# A minibinder against a BLUF blue-light sensor

The surface covered by this binder had two neighbouring parts: the exposed edge of a β-sheet and the largely hydrophobic face of a helix. Both belonged to a BLUF protein (sensor of blue light using FAD) from Flavobacteriaceae.

Target sequence: MIYELTYESVAKKGLLAADVHAILETSRARNVERGITGCLVYYNRRFIQILEGNQQTLQECYQKIQKDSRHRQVRIIAENAVEKRTFSEWGMAYFPIDENNVNHSELEQFRRNLKLLADFSKPESLSSILFWVKVKALLAEPPGLFL

Starting binder, 94 residues: EKKYVLRVKVPPDSLKTLEEMLDIADELRDEHPDVDAYLMSGDDGAILIVISADDDDEVIADLAEKFEDLNYDHITVYLPDGEVEVIPIKKKKQ

Predicted starting complex, target first:
Amino acid sequence: MIYELTYESVAKKGLLAADVHAILETSRARNVERGITGCLVYYNRRFIQILEGNQQTLQECYQKIQKDSRHRQVRIIAENAVEKRTFSEWGMAYFPIDENNVNHSELEQFRRNLKLLADFSKPESLSSILFWVKVKALLAEPPGLFL
Amino acid sequence: EKKYVLRVKVPPDSLKTLEEMLDIADELRDEHPDVDAYLMSGDDGAILIVISADDDDEVIADLAEKFEDLNYDHITVYLPDGEVEVIPIKKKKQ
Repeated sequence: MIYELTYESVAKKGLLAADVHAILETSRARNVERGITGCLVYYNRRFIQILEGNQQTLQECYQKIQKDSRHRQVRIIAENAVEKRTFSEWGMAYFPIDENNVNHSELEQFRRNLKLLADFSKPESLSSILFWVKVKALLAEPPGLFL
Repeated sequence: EKKYVLRVKVPPDSLKTLEEMLDIADELRDEHPDVDAYLMSGDDGAILIVISADDDDEVIADLAEKFEDLNYDHITVYLPDGEVEVIPIKKKKQ
């Protein structure tokens, strides 16, 4: 039986694009080794992630995620057992807003790409459905502070 | 050590129902810093899990008010001692 868990969090102030890239690299290697699949989205200083794998492994992973100082307000959105994985790999999609230069054309491409991914994923489980609900709501937000 | 865990069953009939339950979970966590809330799968649909330290009467009253605003008939609350409470909620129809 495969377990799924979806959570959200807020990036700490001052998290740089390089820090986000480092999260991708360390998470990818660790998740492949531990049999974890899913998707992490970063936009507008918010993280939303769905994780799939062995239940004990996910619980241990989530405890470490809660202690990670790179974010705060870590909150579970949903969790459930499923017969089949929604995601074949673990991956990350991100758009780091905290750089000085917001390219609105690239942002709209990012939004469109994630909308397509959500449509293709055909989520059937609670965690996967609510993952995309939260992601779509997040992507509708205007980019960070302009003032 | 012991937490007061409520399991609230609302028969979902759509994605809209799941979004409403998620909104309620978000509101509970924002309004009650010592309360956690999230969704799990049940036999007949989604179950809203609400975890509080104690004194669940205030949380149950808040839940009833939030579901009343969404025009549900009732909610079923599974208490920690195994008792089940069906809370009738007036529909918000006009």

The binder's second strand paired with the target's edge strand, L39 making backbone hydrogen bonds to target I77 and E79. Its first helix laid L18, E19 and L22 against target L126, I129, V133 and K134, while D26 and D30 formed salt bridges with target K134 and R75, respectively.

All structures and outcomes here were computed by a prediction model, not measured, and real binding may differ. Each design was built on, and compared with, the best one so far: the incumbent.

## The first helix and its neighbouring strand

When it came to L18Y and S41P, predicted binding got worse. Binder L18 had rested against target L126 and I129, while S41 grazed target E79, N80 and L126. The variant could not be placed reliably, so its contacts offered no explanation, and the starting design remained the incumbent.

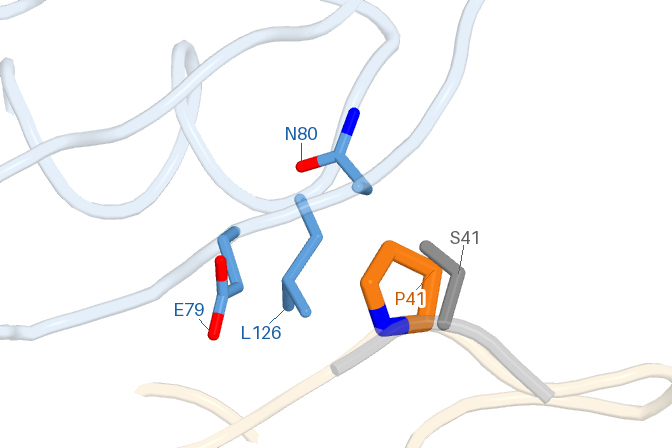
S41P overlaid on the earlier pose near target E79, N80 and L126, with the old side chain gray, the new one orange and target residues blue. These views use one predicted model apiece and draw its polar contacts as dashes; the text goes by what most predictions agree on, which may be fewer bonds.

In this binder, L15V, L18K and E19M greatly reduced predicted binding. All three lay in the first helix, facing the target's L126, I129 and V133. No trustworthy complex emerged. A charged lysine among hydrophobic side chains was a plausible liability, although it was not tested alone.

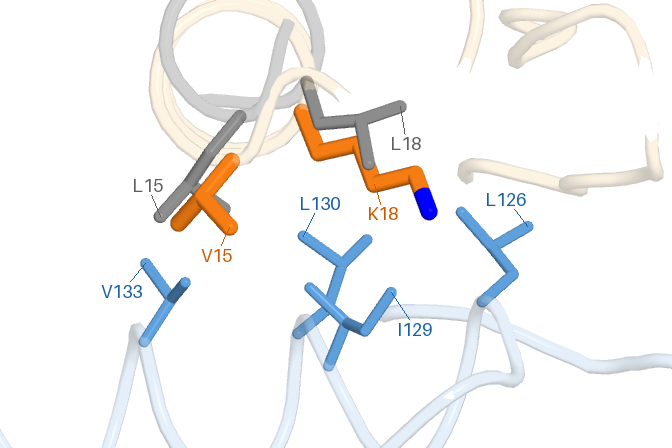
L18K and L15V overlaid on the earlier pose, beside target L126, I129, L130 and V133.

Introduced into the binder, E19Y, R29K and L39F gave a severely compromised predicted affinity. E19 had touched target V133, R29 had hydrogen-bonded to the backbone of target I76, and L39 had leaned on target L126 and L130. With three contact sites altered and the docking uncertain, no single replacement could be blamed.

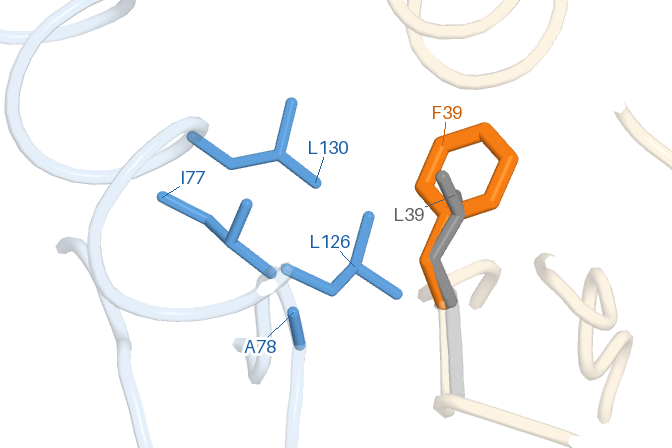
L39F with target I77, A78, L126 and L130.

## The paired strands

Within the binder, E19S, A37G and Y38S sharply decreased the expected affinity. Y38 had covered target I76, I77 and E79 and hydrogen-bonded to the last, while A37 only brushed target I76. No dependable pose was found. Smaller side chains probably gave up packing, and glycine may have loosened the strand.

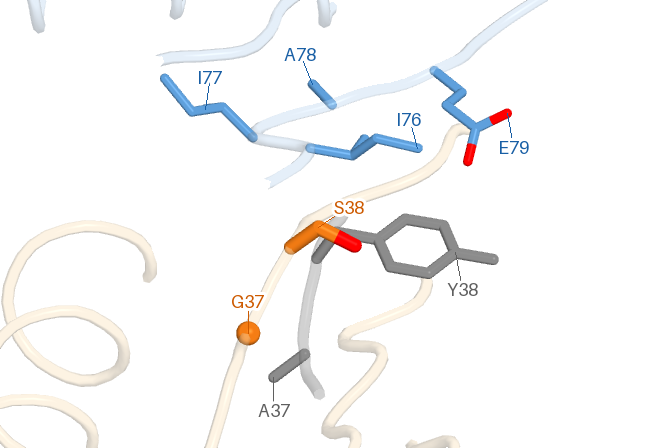
Y38S and A37G along target I76, I77, A78 and E79.

When it came to Y38R and I47A, predicted binding got better, and this design became the incumbent. R38 lost the tyrosine's contact with target I77 but stayed against I76 and formed a salt bridge with E79. Arginine suited this spot chemically, offering a greasy stem to the isoleucine and a positive tip to the glutamate. Binder S41 also gained a backbone hydrogen bond to target E79. Position 47, in the third strand, stayed out of contact, though an indirect contribution remained possible.

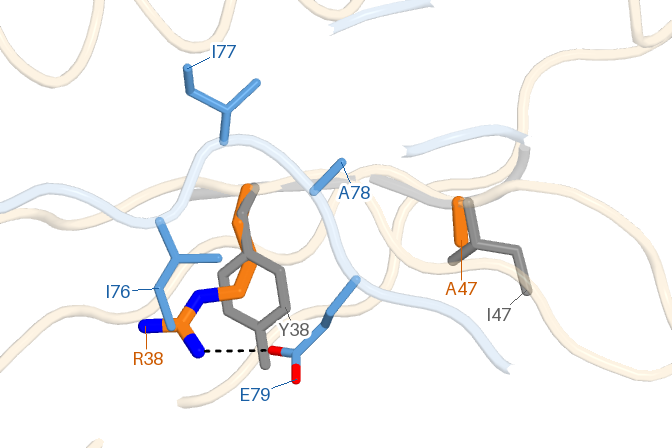
Y38R and I47A, shown with target I76, I77, A78 and E79.

In this binder, L39F and M40Q boosted predicted binding, and both were carried forward. F39 preserved the backbone pairing and the contacts with target L126 and L130, and its ring also reached target A78. Q40 lay against target E79 as methionine had, but its amide added a hydrogen bond. Binder L18 picked up target L130 as well. L39F had earlier appeared in a much poorer design, a reminder that a combination's result need not apply to each member.

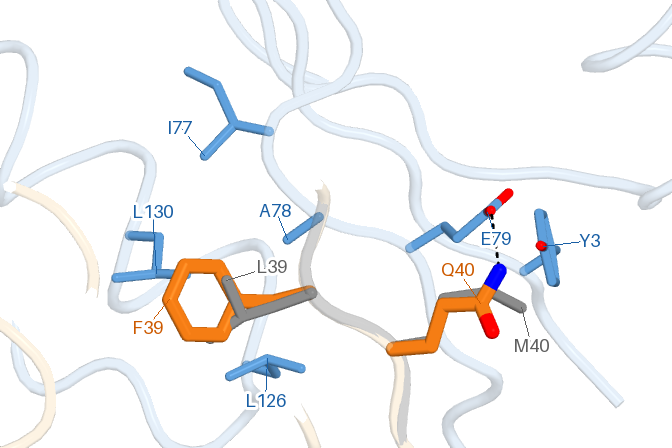
L39F and M40Q amid target I77, A78, E79, L126 and L130.

Introduced into the binder, E19K, L22D and R38F left the modelled affinity badly compromised, with no reliable placement on the target. Phenylalanine could not keep R38's salt bridge to target E79. Aspartate put a charge where L22 had nestled against target V133 and K134, and lysine reversed the charge at position 19. Any of these might have contributed.

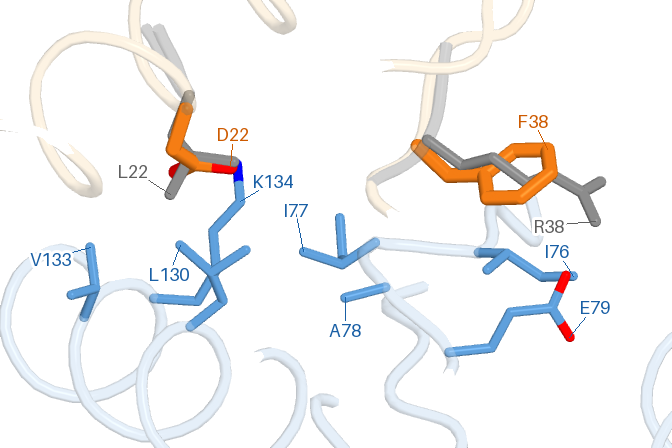
L22D and R38F with target I76, E79, L130, V133 and K134.

## The margins of the hydrophobic face

Within the binder, L15E and G42A greatly decreased predicted affinity. L15 had skimmed target I129 and V133, whereas E15 settled against V133. Loop position 42 made no lasting contact as either residue. The contacts did not explain so large a loss; a charge beside valine or a less flexible loop were possible causes.

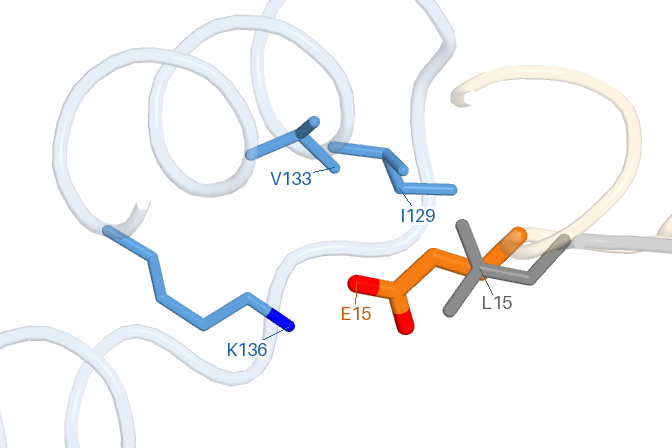
L15E near target I129, V133 and K136.

When it came to L15A, L18V and A37M, predicted binding got much worse. A15 no longer reached the target, and V18 kept target L130 but lost L126. M37 brushed target I76 just as alanine had. The salt bridge between binder D30 and target R75 also disappeared. Shortening both leucines may have thinned the hydrophobic contact.

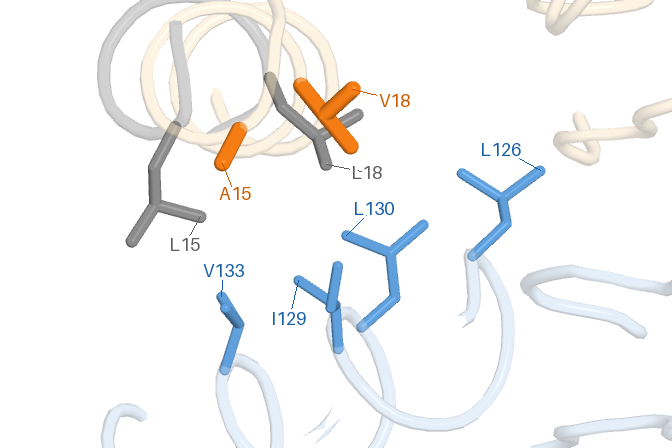
L18V and L15A opposite target L126, I129, L130 and V133.

## The edge strand and its charged neighbours

In this binder, S41P and H74E reduced expected binding. P41 sat against target N80, which serine had only grazed, and binder position 74, in the fourth strand, remained away from the interface. Proline lacks a backbone NH and may have fitted poorly at the end of the paired strand, consistent with the earlier design containing it.

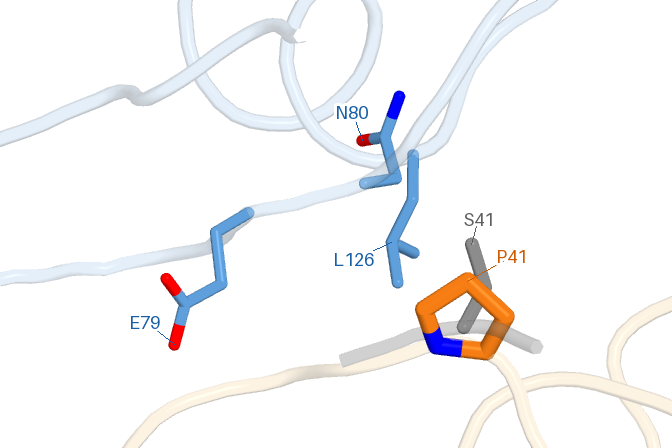
S41P beside target E79, N80 and L126.

Introduced into the binder, R29N, D30E and R38M compromised the predicted affinity. R29, which in the incumbent formed a salt bridge with target E8, became an asparagine that merely touched target R75. E30 lost the aspartate's bridge to R75 despite having the same charge. M38 kept target I76 but could not pair with E79. Losing these charge pairs together was the likely cost.

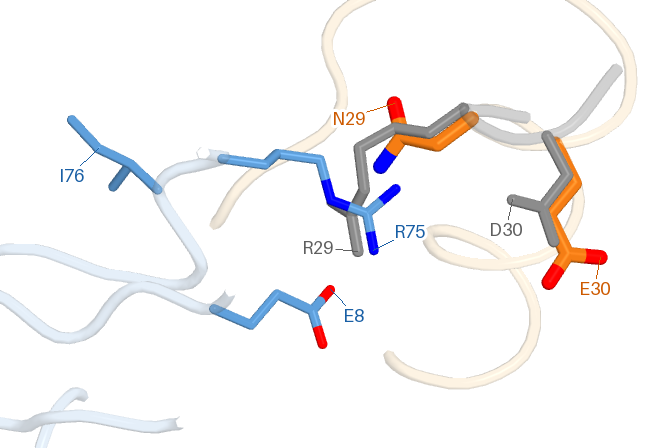
R29N and D30E with target E8, R75 and I76.

Within the binder, Q40D and A46L markedly decreased the computed affinity. D40 lost glutamine's hydrogen bond and close contact with target E79, and brought a negative charge near that acid. Position 46, in the third strand, touched target L126 as either alanine or leucine, so the added bulk found no new partner.

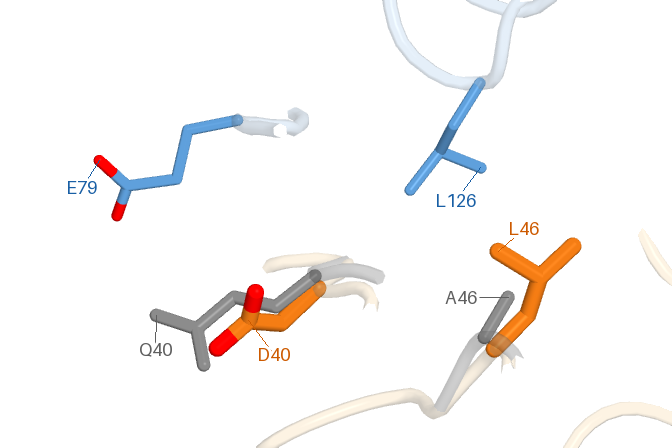
Q40D and A46L next to target E79 and L126.

## The helix-to-helix contact

When it came to E19Y, L22K and D30Q, predicted binding got far worse, and the binder's position became uncertain. Glutamine removed the charge that had paired with target R75, and tyrosine added bulk by target V133. Like aspartate before it, lysine may have been too polar for position 22, beside target V133 and K134.

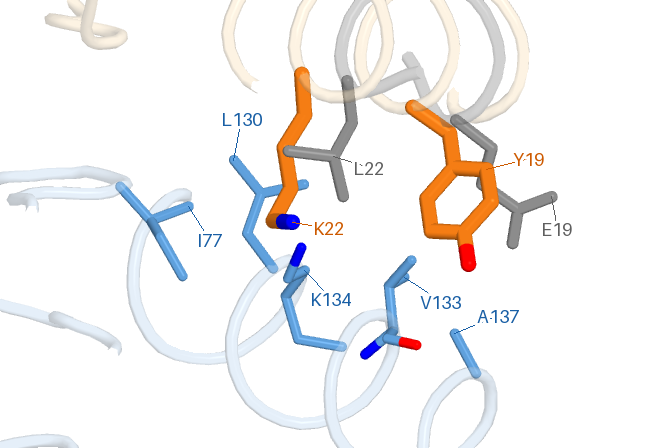
L22K and E19Y overlaid on the earlier pose, near target L130, V133 and K134.

In this binder, L15E, L18Y and E58G reduced predicted binding. Y18 added target I129 to the leucine's partners, L126 and L130, and binder L22 gained target L130. E15 had no persistent contact, nor did position 58 before or after. The wider contacts did not account for the decline, though glycine could have destabilized the binder's second helix.

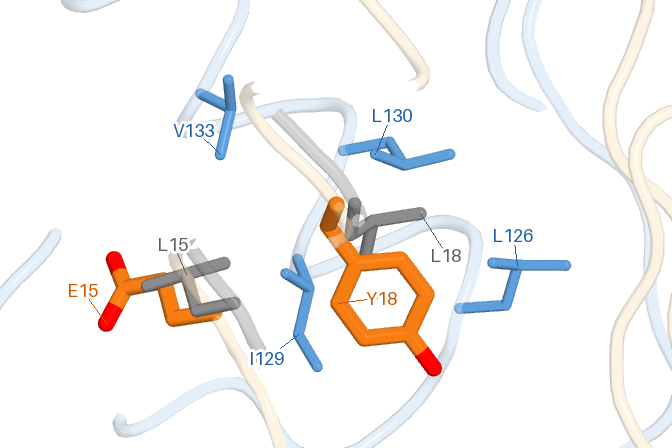
L18Y and L15E facing target L126, I129, L130 and V133.

Introduced into the binder, L15V and L18V gave a lower predicted affinity. V15 fell out of contact, and V18 again held target L130 while losing L126. Valine is shorter than leucine and less comfortable in a helix, and either property might have mattered.

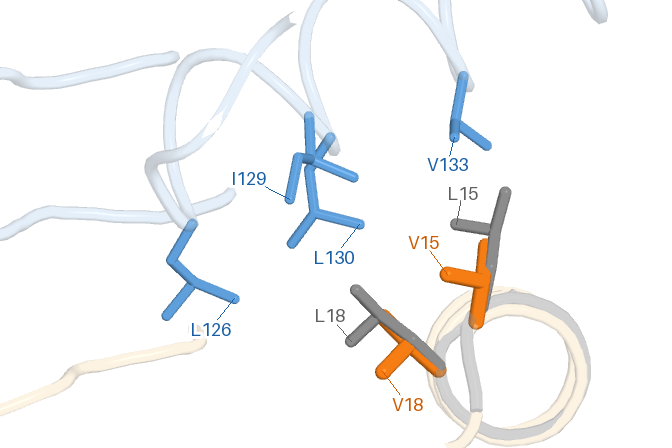
L18V and L15V across from target L126, I129, L130 and V133.

Within the binder, L18F, E19P and A46L greatly decreased the expected affinity. F18 spanned target L126, I129 and L130, and binder L22 gained L130. P19 still met target V133, and L46 still met L126. The contacts alone did not explain the drop; proline may have strained the helix, or L46 may have crowded its surroundings.

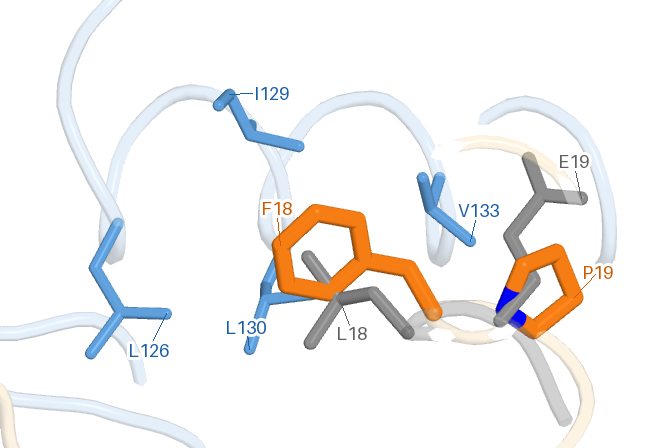
L18F and E19P with target L126, I129, L130 and V133.

## The backbone of the edge strand

When it came to F39P and S41I, predicted binding got much worse, and no credible pose remained. F39 had joined the strand pairing at target I77 and E79 to the hydrophobic patch, whereas S41 had been peripheral. Proline removed both the ring and the backbone NH, which probably disrupted that pairing.

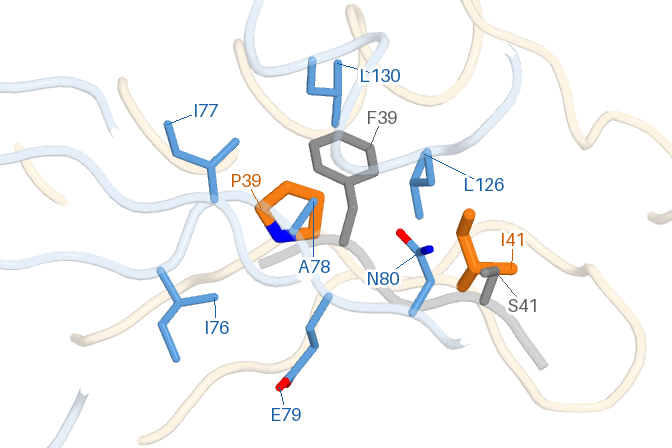
F39P and S41I overlaid on the earlier pose, along target I76 to N80, L126 and L130.

In this binder, K2Y, A25Q and A37F boosted predicted binding, and all three were kept. In the first helix, A25 had not reached the target, but Q25 lay against target I77 and hydrogen-bonded to its backbone. F37 still only brushed target I76, and position 2, in the first strand, stayed clear. Binder R29 regained its hydrogen bond to the backbone of target I76, and L22 gained target L130. In exchange, binder L18, E19 and D30 lost target L126, V133 and R75, respectively. Q25 offered the most direct explanation, but was never isolated.

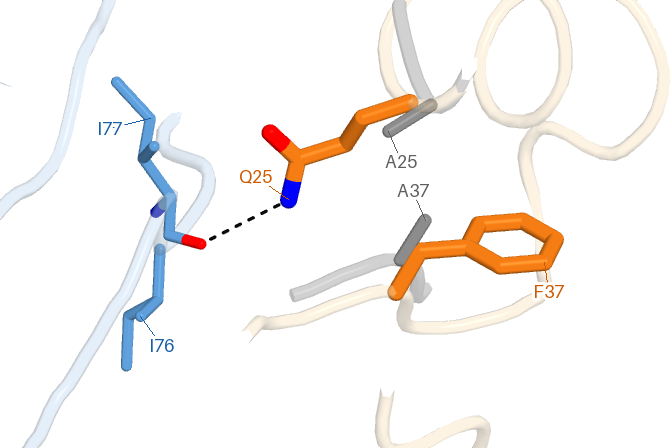
A25Q and A37F beside target I76 and I77.

## The whole interface

That last design was the best overall, with a confidently modelled interface and predicted binding far better than at the start. It carried K2Y, A25Q, A37F, Y38R, L39F, M40Q and I47A.

Final sequence: EYKYVLRVKVPPDSLKTLEEMLDIQDELRDEHPDVDFRFQSGDDGAALIVISADDDDEVIADLAEKFEDLNYDHITVYLPDGEVEVIPIKKKKQ

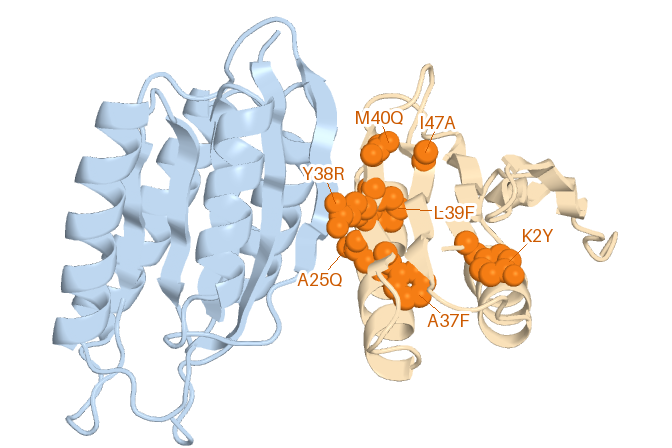
The final complex, with the target pale blue, the binder pale orange and side chains differing from the start as orange spheres.

The predictions favored a binder that paired with the target's edge strand while covering the adjacent hydrophobic face. At binder position 39, that meant a hydrophobic residue with its backbone free to bond to target I77 and E79, here a phenylalanine reaching A78 and L130. On either side, long polar residues suited target E79: arginine at 38 and glutamine at 40.

On the binder's first helix, the predictions favored leucines at 18 and 22 against target L130 and V133, and glutamine at 25 reaching the backbone of target I77. D26 and R29 supplied opposite charges for target K134 and E8. Alanine at 46 sufficed against target L126.

Although replacements were always tested in groups, the predictions argued against proline in the paired strand or first helix, charge at 18 or 22, an acid at 40 and extra bulk at 46. Every design that replaced binder L15, L18 or E19 also fared worse, even when it touched more of the target.